# Shaping a nanobody against a PaaX-like protein

The starting design is a nanobody (VHH) modelled against a transcriptional repressor PaaX-like central Cas2-like domain-containing protein from the Parcubacteria group.

Starting nanobody: DVQLVESGGGLVQPGGSLRLSCAASGFTFSLYAMGWFRQAPGKEREFIGAISPQGRRTYYAVSEKGRFTISRDNSKNTLYLQMNSLRPEDTAVYYCAAGLAFRRSLHLESNYDYWGQGTLVTVSS

Target, possibly one domain of the full protein: MRGEIIYKILNFLKNGARNQIDFANAFLRTGYGATSGKINYELRKIQNKRSEKEQQRNRILKLQKYLSKLKHDGLIFESKSRRIYLSEMGKKKLNNFQNQVSSDKYLHNKKTSEKVTVVSYDIPIVFNKERRILRDILRTLGFNLVHKSVWVGKVALPERFIIDLGRLRIIDYVEILEVTKNGTLKSKN

Predicted starting complex, target first:
């Protein structure tokens, strides 16, 4: 979700003001704005070094663009000493992000299960946006769509999943089953 | 500390009506399906009906169809059972129960995590 970068920036700034250059270096070093690169041998070092410098410059420019937008929107401030820090509006925005339902909240859930879990739903059209969010969450958790609204996976569902179904106000339309050894899917009751 | 406290039981004449309440605390009420059960003297506890976490779906035992209405008010953390056209065989201790929304077979006691202490309903002339 595109809001993930904004959330990470705001979350990084929550504990006090940062020098803007120090922020950029620290933020990119933690991997929030960078992905893991490929390990390469001596043969590619010269080409990769030049490409890495250009990629790093492009990442810094993109981050500066995000910071400029956040300043314009009043979510961060820059002091006379060129330190950036979170505004009161930025703190409220961060809190809203933390309570927002999104699939990116599930990116670090890697817990598998020996049991097969089935998630099915019959969500009314008025909740079409919420259905789309649920599908993204199920995909992120590692479920596979096997039929129209039926998802199957060896996934241990995190507690947040039930809480988020409540937040989306679709919990009444979602059914979760575990398939036991030697068993078939249980009928709806 | 989870609590479910039933109230509204008492003595009522045949053909009368009674509304039971179940006050919930200690958990996020709106995430739980709620059920009503009853146990007559000398009998096994039986399912009356259930309601989904946000109240959009209700389920009733076939024997109680049309006489009983289950509702909930999530702003008050309260479950209700409206009982009409009461008969002597409705005499029982009535229990509310709470179970996680993702569980199927809401008629099965084993799918409910929390139980109230019960309230006695006596239907007698």

Every structure and outcome here comes from computational prediction, and none has been measured. Residues are numbered sequentially along each chain, not by an antibody scheme.

The nanobody sits where a helical patch of the target meets a strand. In CDR1, L31 rests on target I163. CDR2 gathers around target D172, hydrogen bonding to it through S52 and the backbones of Q54 and R56, while P53 lies against target I171. In CDR3, A101 also meets target I171, F102 covers target I162 and I176, and R104 forms a salt bridge with target E175. This design is the first running best, and all changes are to the nanobody.

## S105L

Problem: S105 in CDR3 has no lasting contact with the target. What does a larger, nonpolar leucine do here?

Solution: The calculation is essentially indifferent. Leucine finds no steady partner either, so its extra surface appears to go unused. The starting design remains the running best.

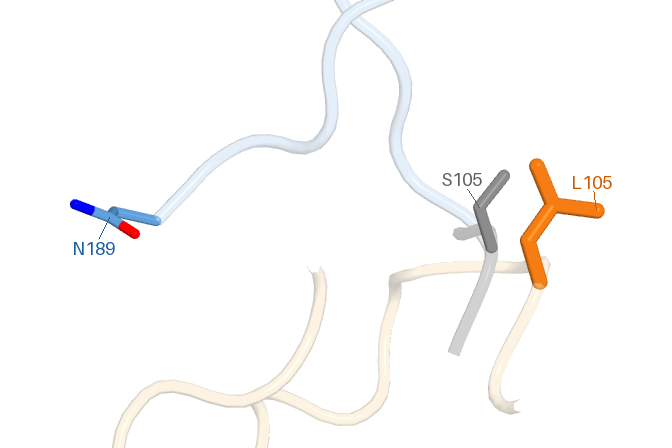
S105L near target N189, with the old side chain in gray, the new one in orange and the target in blue. Each close-up shows one of several predicted models, with close polar atoms joined by dashes; the description keeps to bonds found in a majority of the models.

## Q54L + F102L

Problem: What happens when leucines replace a polar CDR2 residue and an aromatic CDR3 residue?

Solution: The pair is predicted to stabilize the complex. L54 gives up glutamine's hydrogen bond to the backbone of target G166 but lies against target R169, I171 and D172. Unlike the phenylalanine, L102 leaves target I162 aside, settling along target I171, V174, E175 and I176 and forming a backbone hydrogen bond with I176. Such pairing suits an exposed strand, though neither change can be credited alone. Both are carried forward.

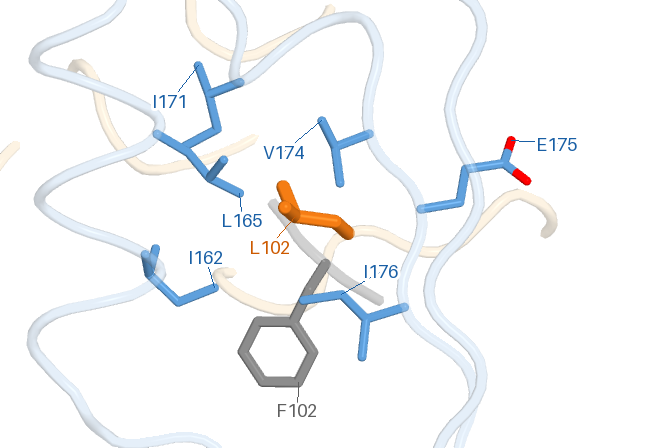
F102L with target I162, L165, I171 and V174 to I176.

## G99A

Problem: G99 in CDR3 makes no steady target contact. Does adding a methyl group matter?

Solution: The calculation strongly favors it. A99 also stays off the target, but the pose shifts. Binder L100 and A101 now meet target I162, and R104 gains a backbone hydrogen bond with target I176, while L102 stops packing against target I171 and I176. Alanine is less flexible than glycine and may steer the loop into a better shape. The running best is now Q54L + G99A + F102L.

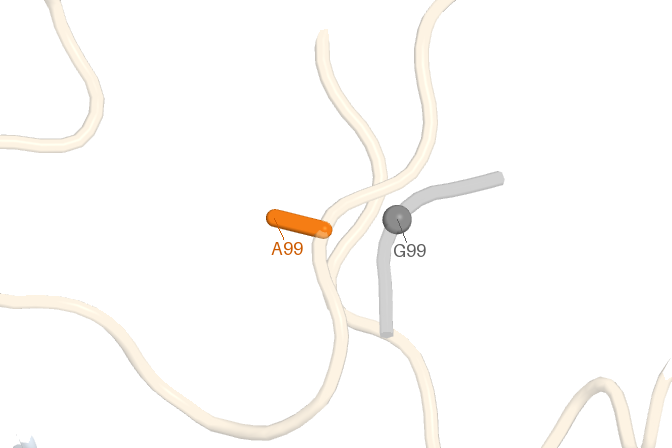
G99A, with no target residue near enough to draw.

## L54N + R57H

Problem: How does CDR2 fare with a polar asparagine at 54 and a histidine at 57?

Solution: This variant is predicted to destabilize the complex greatly. In the running best, L54 lies on target R169, I171 and D172, and R57 on target Y173. Disturbing that packing may be the cause, but the variant cannot be placed reliably, so its contacts are unknown.

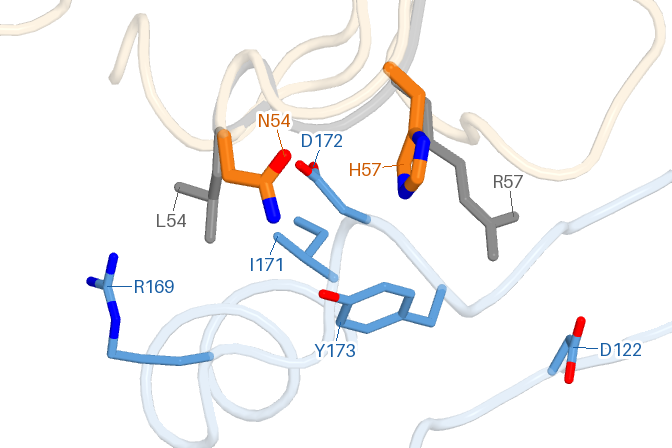
L54N + R57H laid onto the earlier pose, with target D122, R169 and I171 to Y173.

## P53A + L100Y

Problem: What follows from removing the proline ring in CDR2 while adding an aromatic ring in CDR3?

Solution: The combination is strongly disfavored by the calculation. Binder P53 and L100 normally cover target I171 and I162, respectively, and no dependable pose emerges after the changes. A looser CDR2 or an oversized tyrosine could be responsible.

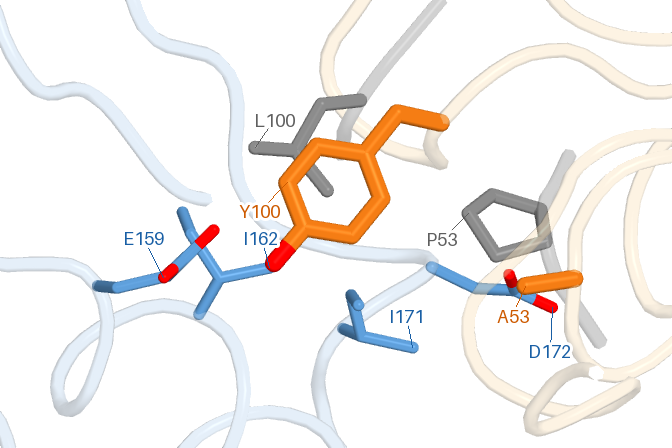
P53A + L100Y with target E159, I162, I171 and D172.

## L100I

Problem: Are leucine and its isomer interchangeable at this CDR3 position?

Solution: No, isoleucine is predicted to destabilize the complex. Both residues rest on target I162, so the contacts do not explain the difference. Branching nearer the backbone may suit the loop less well.

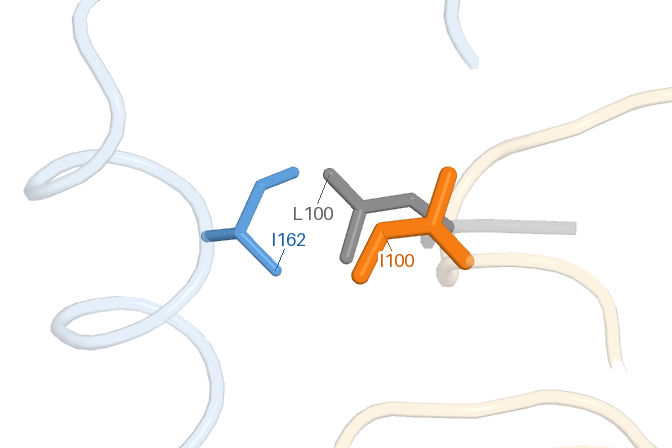
L100I beside target I162.

## R57L

Problem: What is the effect of trading this CDR2 arginine for an uncharged leucine?

Solution: Predicted stability is about the same. Arginine leans on target Y173, whereas leucine only grazes target D172, which suggests that both the charge and the Y173 contact are dispensable here. The running best keeps R57.

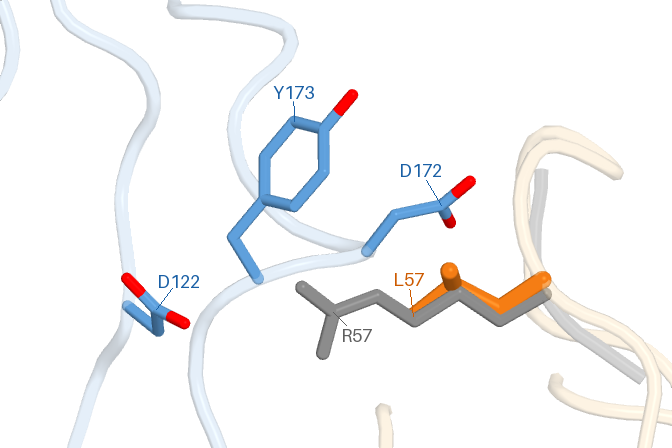
R57L with target D122, D172 and Y173.

## R56L + A101W

Problem: CDR2 loses a positive charge and CDR3 gains a tryptophan. How does the complex respond?

Solution: The calculation disfavors this variant by a wide margin. L56 still meets target D172 and Y173 but lacks arginine's hydrogen bond to the backbone of target R169. W101 merely brushes target I162 and I176, where alanine sat against I162. The pose shifts, and binder S52, R57 and L100 lose packing. Tryptophan may be too bulky, though its effect is not isolated.

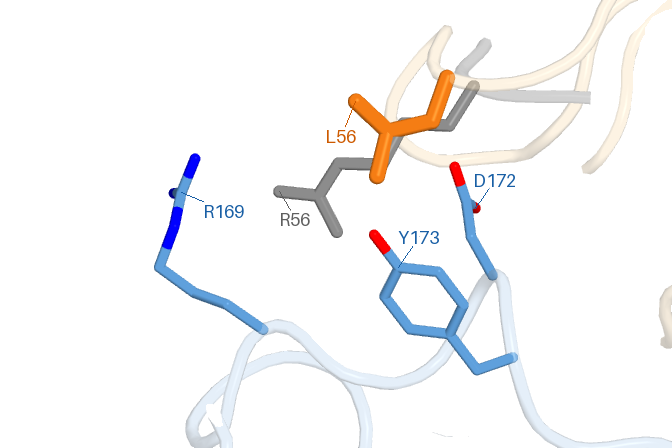
R56L with target R169, D172 and Y173.

## R57Y + L102I

Problem: What comes of pairing a tyrosine in CDR2 with a beta-branched isoleucine in CDR3?

Solution: A large destabilization is predicted. Y57 keeps the contact with target Y173 and adds D172, but the pose moves. I102 sits on target I162 and I176 instead of D172, V174 and E175, and binder A101 slides from target I162 to I171. Neither I102 nor R104 retains its backbone bond to target I176, a plausible source of the penalty.

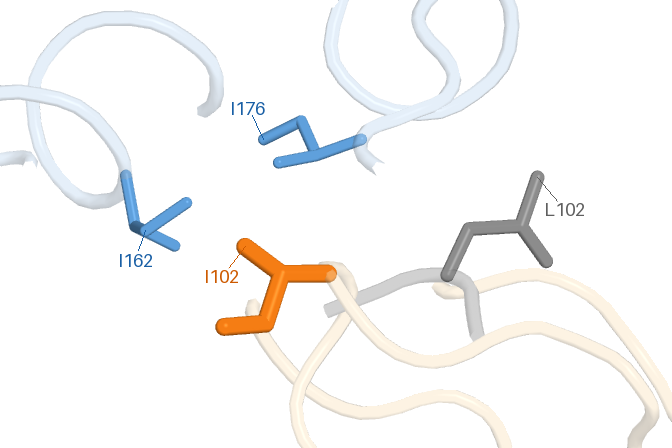
L102I with target I162 and I176, the old binder laid onto the new pose.

## L31N + L102V

Problem: One leucine becomes polar in CDR1, and another becomes shorter in CDR3. What is the result?

Solution: Together they are heavily disfavored by the calculation. L31 had covered target I163 and I171, and L102 had lain along the target strand. The variant has no trustworthy pose to compare. Asparagine seems a poor partner for isoleucines, but valine may share the blame.

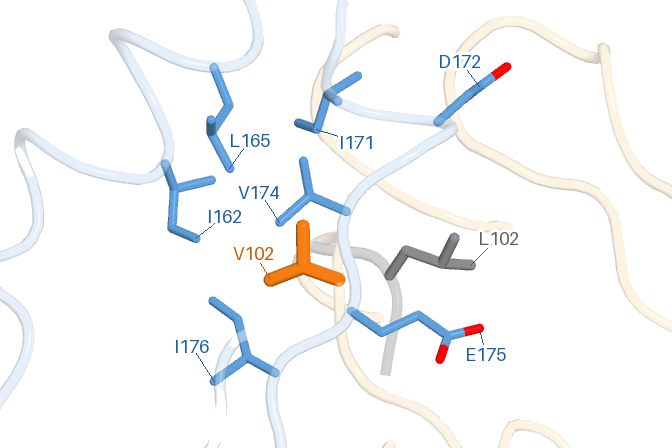
L102V with target I162, L165, I171, D172 and V174 to I176.

## L54A + L102I

Problem: How does isoleucine at 102 behave when its companion change trims CDR2 position 54 to alanine?

Solution: The calculation has no clear preference, and the running best stands. A54 loses leucine's packing but keeps its backbone bond to target D172. Binder R56 loses its hydrogen bond to target R169, along with a possibly repulsive approach to that residue's positive charge. I102 retains the backbone bond to target I176, so isoleucine can be accommodated in this setting.

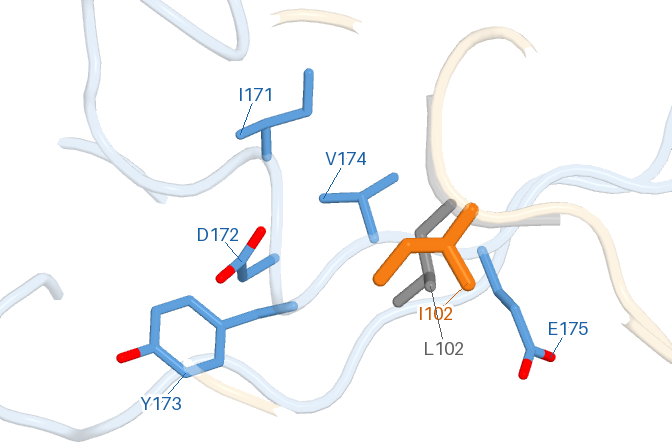
L102I with target I171 to E175.

## L102V + R103Y

Problem: What do valine and tyrosine do side by side in CDR3?

Solution: They are predicted to destabilize the complex severely. V102 keeps its backbone bond to target I176 but leaves target D172 and V174, and Y103, like the arginine, hardly reaches the target. Binder A101 moves from target I162 to I171, and R104 loses its backbone bond to target I176. The cost may lie in these neighbors.

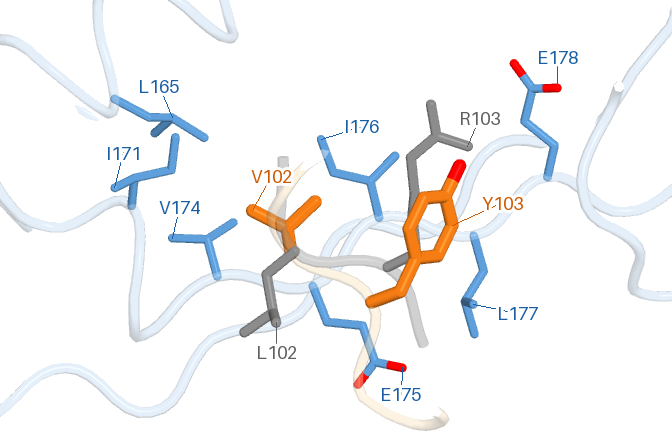
L102V + R103Y with target L165, I171 and V174 to E178.

## S30D + R103F

Problem: Both positions lie at the fringe of the interface. What happens with an acid in CDR1 and a phenylalanine in CDR3?

Solution: The calculation strongly disfavors the pair. D30 skims target I171, as serine did. F103 packs against target I171, D172, V174 and E175, where arginine only brushed target I176 and E178. However, the pose shifts and binder R104 loses its backbone bond to target I176, so the new packing may come at the expense of strand pairing.

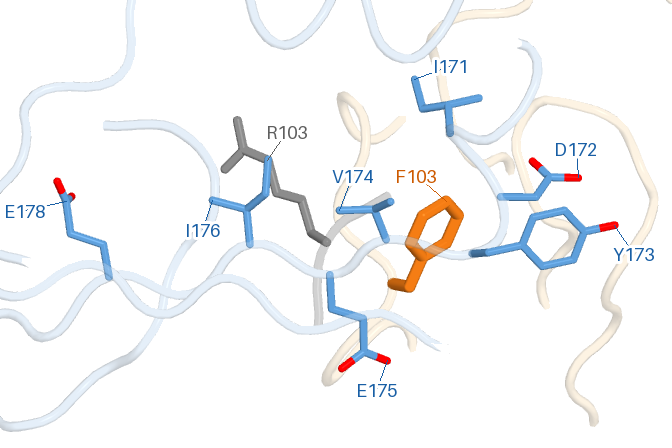
R103F with target I171 to I176 and E178.

## P53A + R56G

Problem: How does CDR2 fare with smaller residues that free its backbone?

Solution: This variant is disfavored by the calculation. A53 holds the contact with target I171 and adds a backbone bond to target D172. G56 keeps its own backbone bond to D172 but loses arginine's other contacts. Binder L31 gains target I162, yet R57 leaves target Y173, and R104 loses its hold on target I176 and L177. The losses apparently outweigh the gains.

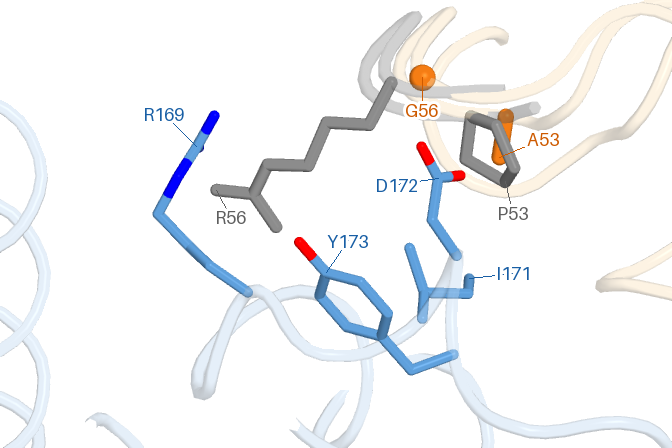
P53A + R56G with target R169 and I171 to Y173.

## P53N

Problem: What does asparagine do in place of the CDR2 proline?

Solution: It is predicted to destabilize the complex sharply. Proline rests on target I171, while the variant finds no convincing pose. This lone change suggests that position 53 needs a compact nonpolar side chain, a constrained backbone, or both.

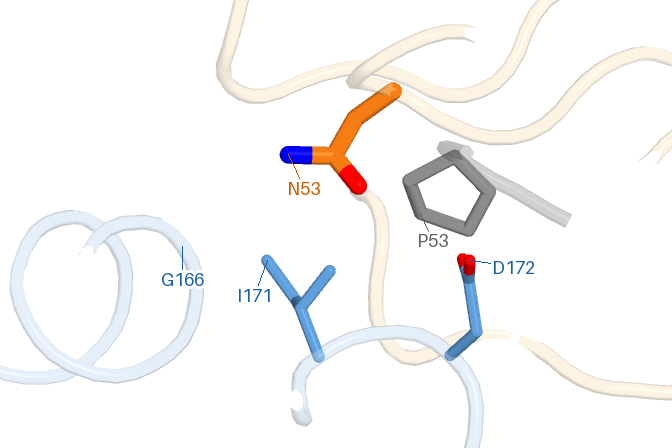
P53N with target G166, I171 and D172.

## L100M + L102H

Problem: How do a flexible methionine and a polar histidine compare with these CDR3 leucines?

Solution: The calculation greatly favors the leucines. M100 still rests on target I162, but H102 only grazes target I176, giving up leucine's packing and backbone bond. Binder R104 loses its bond to I176 too. The contacts point toward histidine, without separating the changes.

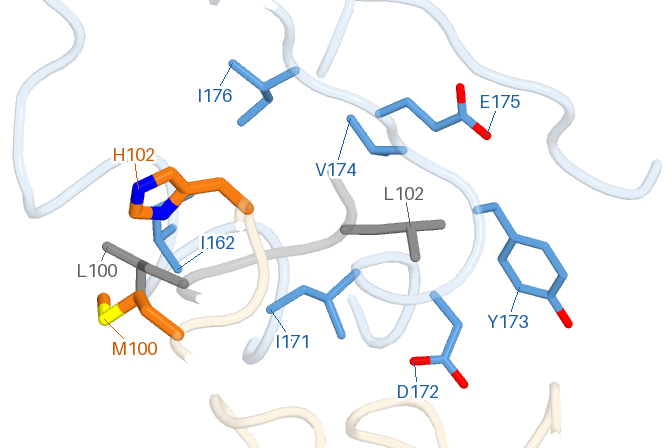
L100M + L102H with target I162 and I171 to I176.

## L102P

Problem: What happens when proline stiffens CDR3 beside the target strand?

Solution: The prediction is a much less stable complex. P102 packs against target L165, V174, E175 and I176 and keeps its backbone bond to I176, but leaves target D172. Binder R104 gains packing on target E175 while losing its own bond to I176. Proline may bend the following residues out of alignment.

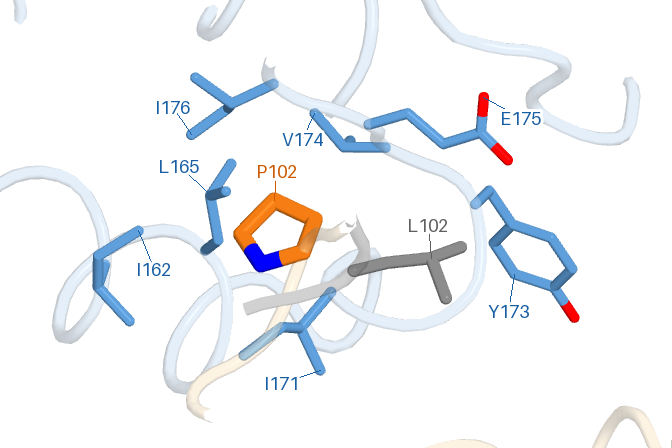
L102P with target I162, L165, I171 and Y173 to I176.

## G55P

Problem: What happens when proline instead replaces a flexible glycine in CDR2?

Solution: The change is strongly disfavored by the calculation. The G55 backbone hydrogen bonds to target D172, and the variant yields no reliable pose. Proline lacks an amide hydrogen and cannot adopt many of glycine's angles, so it may break that bond or distort the turn.

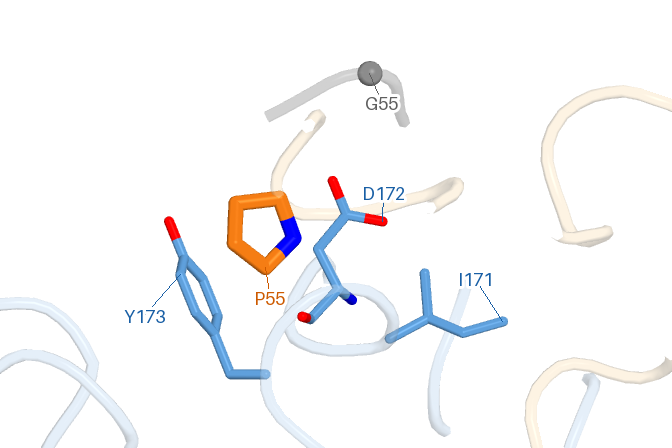
G55P laid onto the earlier pose, with target I171, D172 and Y173.

## What this target wants from a binder

The best design overall is Q54L + G99A + F102L. The calculation strongly favors it over the start, with moderate confidence in its interface.

Final nanobody: DVQLVESGGGLVQPGGSLRLSCAASGFTFSLYAMGWFRQAPGKEREFIGAISPLGRRTYYAVSEKGRFTISRDNSKNTLYLQMNSLRPEDTAVYYCAAALALRRSLHLESNYDYWGQGTLVTVSS

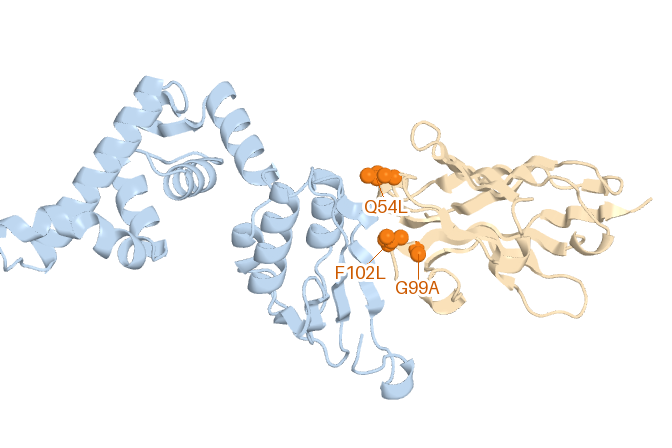
The final complex, with the target pale blue, the binder pale orange and side chains that differ from the start as orange spheres.

The predictions favor a CDR3 whose backbone pairs with target I176 through binder positions 102 and 104. Every variant seen to lose the R104 backbone bond is disfavored, although keeping it is no guarantee. Alanine at 99 appears to support this arrangement indirectly. Leucine suits 102, with isoleucine tolerated in one setting, and arginine at 104 complements target E175.

Around target D172, the predictions favor a CDR2 that offers S52 and the backbone of positions 54 to 56, keeping P53, G55 and probably R56. There is some freedom at 54 and 57, where variants carrying alanine and leucine, respectively, hold level. Binder L31, P53, L100 and A101 supply nonpolar cover for target I162, I163 and I171.

The changes to avoid, by these predictions, are proline at 55 or 102, asparagine at 53 and isoleucine at 100. Variants with new aromatic residues at 100 to 103 also fare poorly, though always alongside another change. Overall, the calculation favors modest nonpolar side chains on loops shaped to preserve their backbone hydrogen bonds to the target.